The binder, a 69-residue helical minibinder, covers a surface built from loops and helices on the protocatechuate 4,5-dioxygenase beta chain of Pseudomonadota. Leucine, valine and proline form nonpolar patches there, alongside several charged side chains. Every structure and every effect on binding described here is a computational prediction, not a measurement.

Target sequence: MANIVGGYIMPHDPLLFVNPQKKERDHLLAVYSRICDKVRASGATKAIIFGADHYILFGPRCLPQFLIATGELHGPIDRLPGVANAPIASDPDFANYLVKHAHGSGFDVSVARDLGVDHAIGVPAQLALPTDGSVQTVPVYMASGVEPYVRLQRAYEFGQMVRDAVGGMPGDERVVLIGSGGISHWVGTGEMGRINPEFDKKVLDAIVSGDPSTLLSMTDEEIMRDGGNGGMEIRHYLAVMGALPAGRGEVLTYEAWSGGVTGLGFAEILPA

Starting binder sequence: SLYKAILKILIEITEAIVATLKAIIKTLIDMSDESKSDAPDLDAQAYDKMIKYMMAMYLLIKLEKEYYK

A model of the two together, with the target as the first chain:
């Protein structure tokens, strides 16, 4: 029986890669390698990365609510030092299986074929997953950056659908999940640079507990107020949590990092 | 309307600014990669431009939201 062997929460802050204070950020960059080691040790051969792009593919003019990429992948296309814009091992058969299962479960997902992906997908894929072809990746996009946003409950239910889909696969495939982004940050507003560790702790506490109820009770207005427009990306975490019910979470690292203008959270969620 | 025409012009100007910042960032990163050593001045310039890029992208999103309102 195929199963989900772990979930990982990680930021994709591009300022991590261009920040001139190398000593302050090197321990944060090392956490991606630590996750990659855990992924290798788990024996996973498949990954799903939940994210949203930064207005390269999608935005106010064209905004799919849920989208699965089924073709060849490369990135990050938004050049980052130390992160190669390179092929990402894709899994078209797994991606098409997920599309079919999603539609049968009441998720009318949009489909993309070949994509160049930005740092939202590219950072996790190139840094937190093995790049030797042993792990094949499926990006799943959610509307987290521009209204209308995917509802928090639907992001969680999408994760439940993914769990059911993986559980229905023949064989013994081992799948990891990544929730890319966040936590608190205010991008491009008059409050850019603001971080809210209290909001970040609330999010991380929910992840550690495996109980999504605190997060699911939030409104988008509360998230915008308390976590910034960047905090909307907790939708990606809810998808991971929905796929790992009663999961045992652990904070790997948290830092309210002013150099990256973000509350940076790395976490692991293991199956119950 | 004249209002929507003005928004369209502002959107086009902001798109050009975003594209220019993106190209500058890419060039700075390429130069830093090719330097064979640490390039803290190039890294600092890329950092500054990335902040400005983020601000310009947000402005573009706000203008597009108003245009489609």

At the start, binder helix 2 runs from target L15 and V18, past M192 and Y55, to R61 and E147. Helix 1 lies against the target loop carrying R79, L80 and P81. Each candidate is made from the baseline, the best design so far, and compared with it.

## Candidate 1: Y58L and K65Y

The binder bearing Y58L and K65Y is predicted to fall far short of the baseline. In the baseline, binder Y58 rests on target G188, and binder K65 forms a salt bridge with target E147. The mutations remove a ring from the first site and a positive charge from the second. Either could matter, but the variant cannot be placed reliably, so its contacts are unknown.

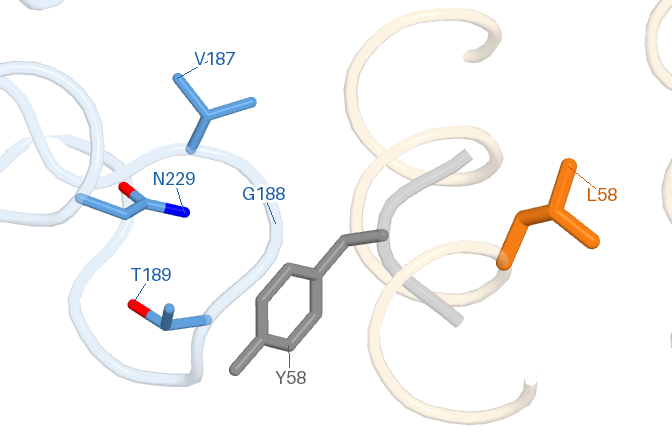
Y58L, overlaid on the baseline pose, with the old side chain gray, the new one orange and target V187, G188, T189 and N229 blue. Only one of the repeated predictions is pictured each time, with dashes for its possible hydrogen bonds; the text follows the consensus of the predictions, so the two can differ.

## Candidate 2: D33T and K65H

With D33T and K65H, the binder's predicted hold on the target loosens greatly. Both original residues make salt bridges, D33 to target R79 and K65 to target E147. Threonine is neutral and histidine mostly so, which suggests that both charge pairs suffer, although the modelled arrangement is too uncertain to confirm it.

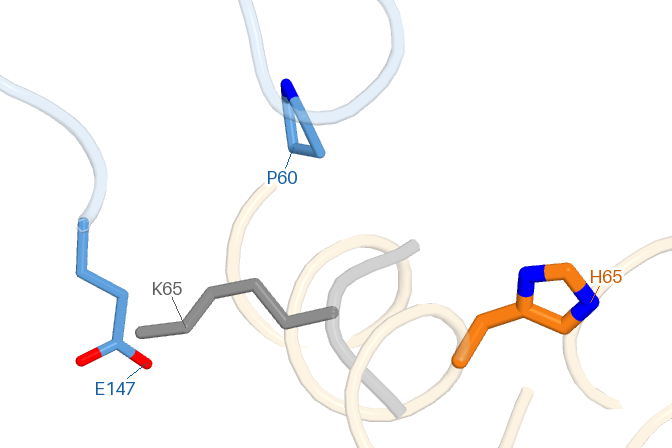
K65H, overlaid on the baseline pose, beside target P60 and E147.

## Candidate 3: D43R and Y47L

The computed effect of D43R and Y47L is improved target engagement. On helix 2, D43 only grazes target V18, whereas the longer R43 hydrogen-bonds to the backbone of target F17 and lies against V18, P20 and R25, despite sharing R25's charge. Binder L47 keeps tyrosine's contacts with target L15 and V18 but gives up others, including a hydrogen bond to the G259 backbone.

Binder D38 also gains a salt bridge to target R25 and contact with target K22. The gains appear to outweigh the losses, though neither mutation is tested alone. Both enter the baseline.

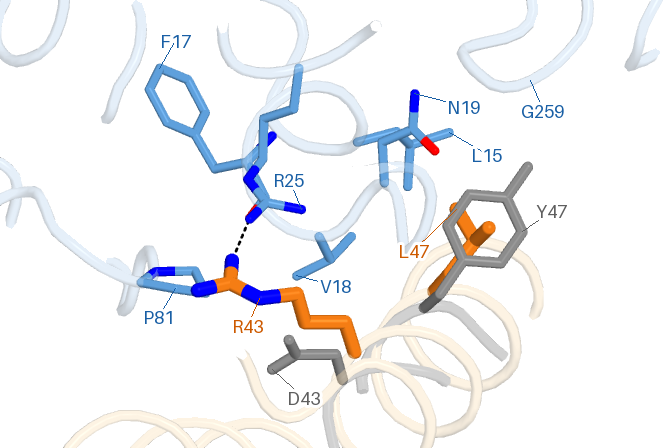
D43R and Y47L among target L15, F17, V18, R25 and G259.

## Candidate 4: A44T and E64D

Once A44T and E64D are in the sequence, affinity is expected to be much lower. Binder A44 touches target P20, while the branched T44 finds no lasting partner. Binder D64, one carbon shorter than glutamate, still meets target P60 and pairs with target R61. These modest changes do not explain so large a drop.

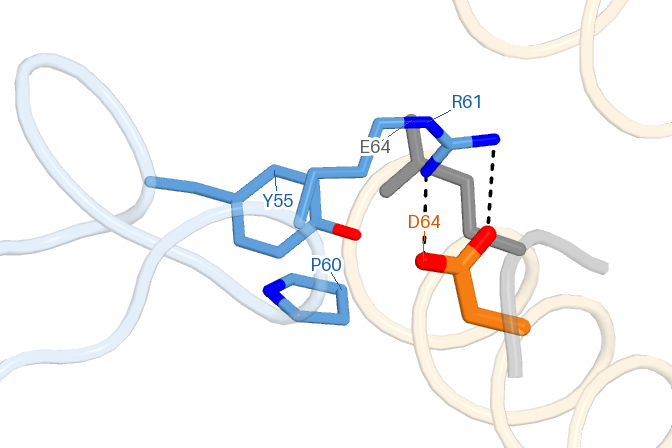
E64D with target Y55, P60 and R61.

## Candidate 5: K26N and I61Y

The K26N and I61Y variant is predicted to bind more tightly than the baseline. Binder I61 reaches only target Y55; the broader Y61 also covers P60 and V146, plausibly a good match between a ring and a nonpolar patch. On helix 1, N26 replaces lysine's glancing contact with a hydrogen bond to the backbone of target R79, although binder D30 and D33 lose their salt bridges to that arginine. Either mutation may supply the gain, and both are carried forward.

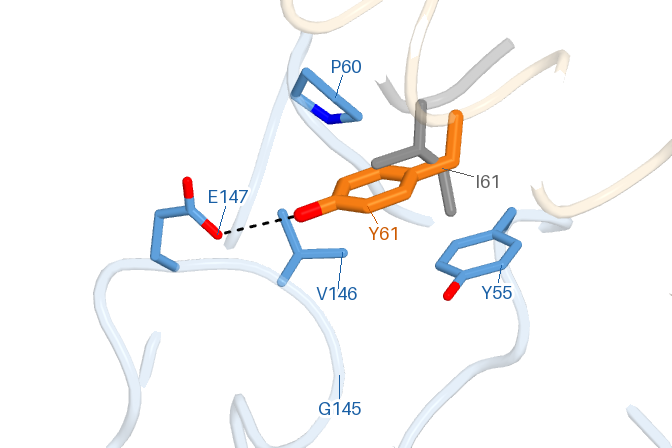
I61Y with target Y55, P60, V146 and E147.

## Candidate 6: D38R and K65S

The binder bearing D38R and K65S underperforms the baseline in the prediction. In the binder's loop, D38 pairs with target R25, but R38, now carrying the same charge as that partner, makes no stable contact. The short S65 loses lysine's bridge to target E147 and only brushes P60. Losing two complementary charge pairs is the likely cost.

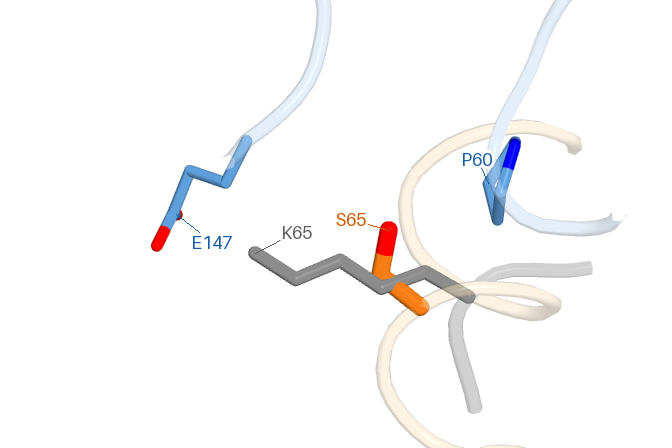
K65S beside target P60 and E147.

## Candidate 7: N26M and M50Q

With N26M and M50Q, the modelled hold loosens. Binder M26 leans on target R79 but lacks asparagine's hydrogen bond to its backbone. Binder M50 nestles among target P14, L15, V18 and L80, whereas Q50 retains only the first two. Glutamine is about as long as methionine, so its polar amide may be what suits this greasy spot poorly.

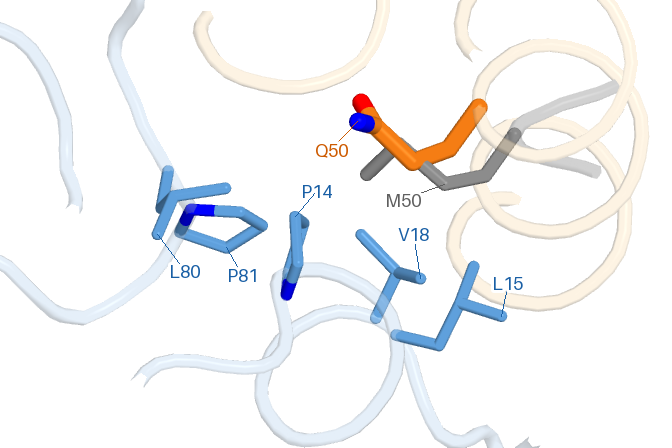
M50Q among target P14, L15, V18 and L80.

## Candidate 8: L47H and M54L

L47H and M54L leave computed target engagement comparable to the baseline, which stays as it is. Binder H47 keeps leucine's current contacts with target L15, V18 and P20 and adds a hydrogen bond to the G259 backbone. Binder L54 holds target L15 and M192 but loses methionine's contact with P14. A gain and a loss may cancel, or both changes may simply be tolerated.

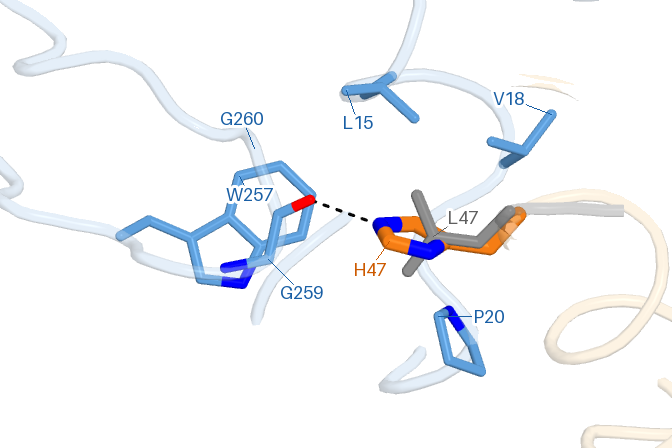
L47H with target L15, V18, P20 and G259.

## Candidate 9: A44W and Y58S

Once A44W and Y58S are present, predicted affinity is lower. Binder W44 adds target Q21 to alanine's contact with P20. Binder Y58 spans target G188 and T189, but S58 reaches only G188. Since candidate 1 also removes this tyrosine, its ring may be valuable against that loop, where glycine leaves the backbone accessible.

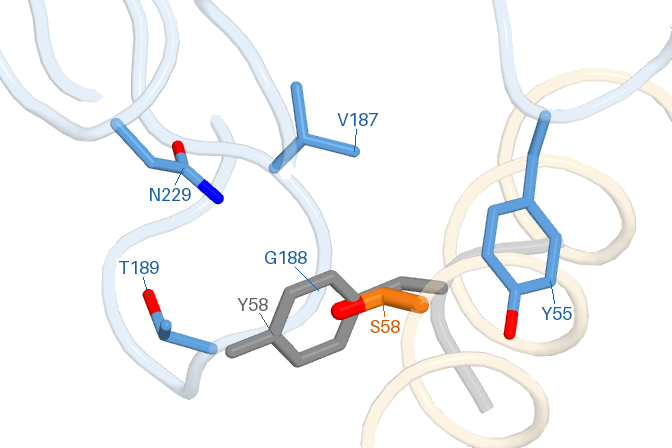
Y58S near target Y55, V187, G188 and T189.

## Candidate 10: M54Y and M55K

The M54Y and M55K variant is expected to bind about as tightly as the baseline. Binder Y54 trades target L15 for V187 while keeping P14 and M192. Binder K55 retains methionine's contact with target G188 and adds M192. Packing seems more redistributed than improved, and the pair is not adopted.

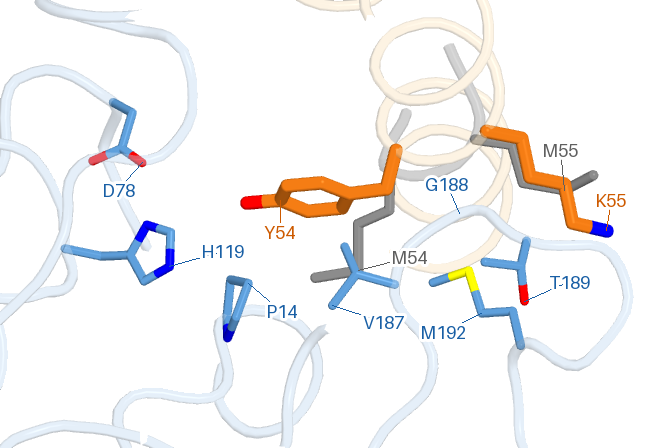
M54Y and M55K with target P14, V187, G188 and M192.

## Candidate 11: M57F and K65N

The binder bearing M57F and K65N is predicted to perform far below the baseline. Binder F57 sits against target Y55, as methionine does. Binder N65, however, only skims target P60 and E147, and the salt bridge is gone. This again points toward a need for lysine's reach and charge, though a cost from the rigid phenylalanine cannot be excluded.

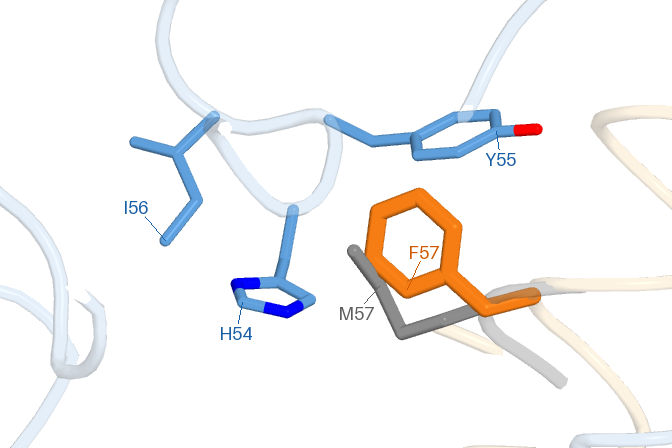
M57F beside target H54, Y55 and I56.

## Candidate 12: K22H and N26M

With K22H and N26M, the binder's computed grip weakens. Binder K22 hydrogen-bonds to the backbone of target D78 and lies along R79 and L80; the shorter H22 scarcely reaches D78. Binder M26 again exchanges a hydrogen bond to target R79 for simple packing. Helix 1 thus loses two polar links to this loop's backbone, a plausible reason for the decline.

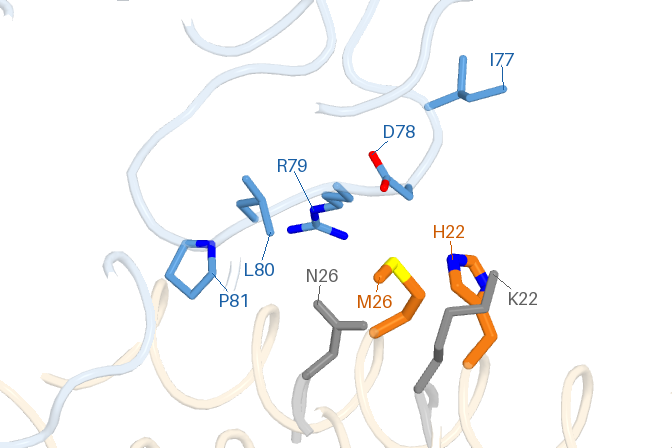
K22H and N26M along target D78, R79, L80 and P81.

## Candidate 13: M54Y and Y61R

The predicted effect of M54Y and Y61R is sharply reduced target engagement. Binder Y54 again swaps target L15 for V187. The binder's new arginine keeps tyrosine's partners, target Y55, P60 and V146, and even hydrogen-bonds to the G145 backbone, so these contacts do not explain the result. Because M54Y is tolerated alongside M55K in candidate 10, suspicion falls on Y61R: shielding a charge from water against a largely nonpolar patch can cost more than a hydrogen bond repays.

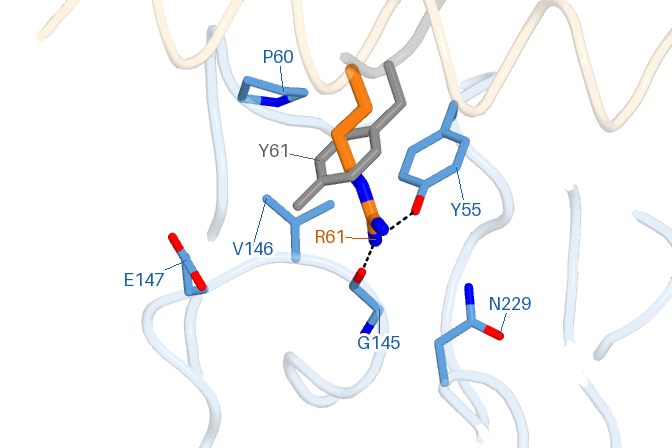
Y61R with target Y55, P60, G145 and V146.

## Candidate 14: S32I and M55K

Once S32I and M55K are in the sequence, modelled affinity is higher. Binder S32 has no consistent partner, whereas I32 sets a nonpolar side chain against target P81. Binder K55 again adds target M192 to G188, presumably using its hydrocarbon stem. Elsewhere, binder I29 gains contact with target R79 and L80 as binder K22 lets go of that loop.

M55K brings no net gain in candidate 10, which hints at a role for I32, but M54Y could mask a benefit there. Both S32I and M55K join the baseline.

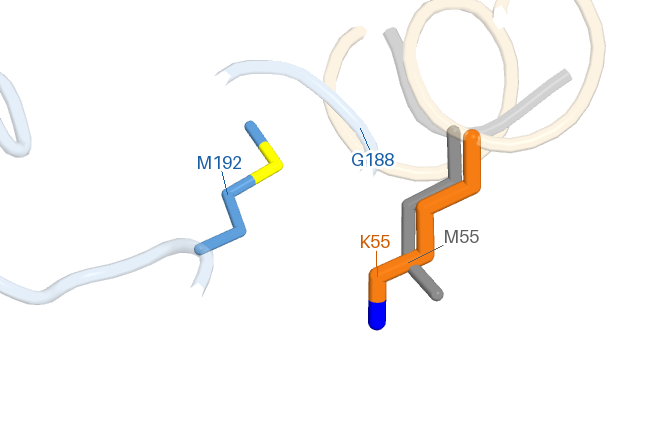
M55K beside target G188 and M192.

## Candidate 15: R43A and K55A

The R43A and K55A variant is predicted to bind less tightly than the baseline. Binder A43 still touches target V18 and P20 but loses N19, R25 and the hydrogen bond to F17. Binder A55 loses target M192 and hardly meets G188. Alanine favors helices, yet it seems too short at one or both positions.

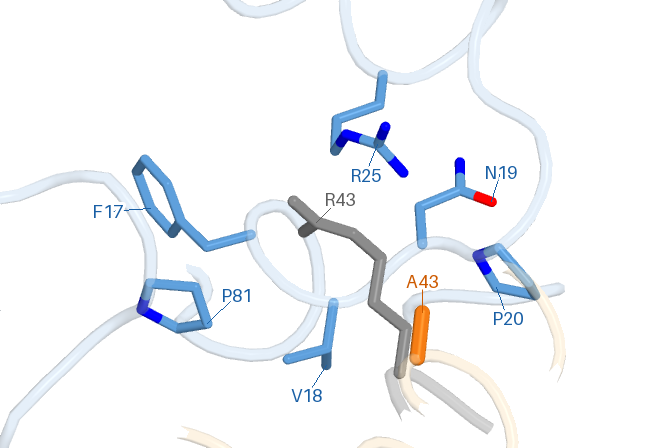
R43A with target F17, V18, N19, P20 and R25.

## Candidate 16: I29Y and Y68E

The binder bearing I29Y and Y68E trails the baseline in computed binding. Binder I29 fits against target R79, L80 and P81; the bulkier Y29 exchanges L80 for V18. Binder M50 meanwhile loses target V18 and L80, possibly through crowding. At the end of helix 2, Y68 rests on target R61, but E68 makes no persistent contact, so an opposite charge nearby does not guarantee a salt bridge.

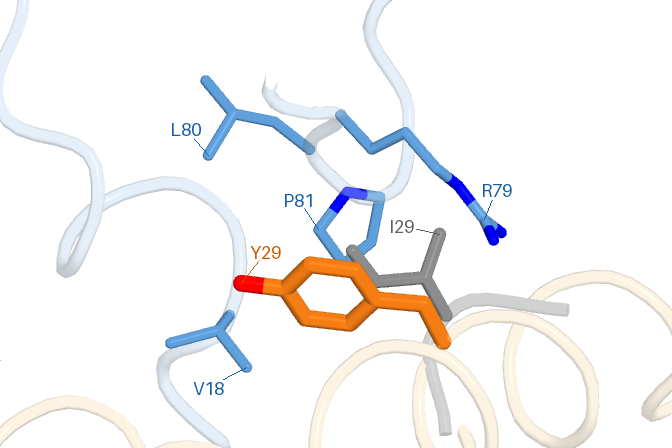
I29Y among target V18, R79, L80 and P81.

## What the predictions favor

The best design overall is candidate 14, which carries K26N, S32I, D43R, Y47L, M55K and I61Y and is predicted to bind far better than the start.

Final binder sequence: SLYKAILKILIEITEAIVATLKAIINTLIDMIDESKSDAPDLRAQALDKMIKYMKAMYLLYKLEKEYYK

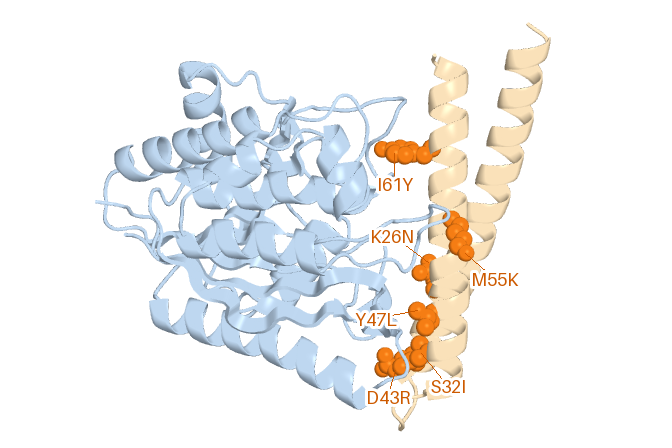
The whole final complex, with the target pale blue, the binder pale orange and side chains that differ from the start as orange spheres.

Because the mutations come in pairs, preferences at single positions are inferences. The predictions favor a largely nonpolar face on helix 2, with binder L47, M50, I51 and M54 surrounding target L15, and aromatic rings at binder 58, against target G188 and T189, and at binder 61, against target Y55, P60 and V146. Binder positions 47 and 54 accept some variety. Long side chains appear useful at binder 43, to reach the backbone of target F17, and at binder 55, to reach target M192.

On helix 1, the favored pattern is aliphatic side chains at 29 and 32 against target P81, with a hydrogen-bonding residue at 26 for the backbone of target R79. Complementary charges complete the interface: binder K65 with target E147, binder D38 with target R25, and binder E15 and E64 with target R61.

The predictions argue most consistently against replacing binder K65, since every candidate that does so loses ground. They also disfavor binders with a polar residue at 50, a positive charge at 38 or 61, methionine at 26, a bulky ring at 29, no ring at 58, or threonine at 44 together with a shortened acid at 64.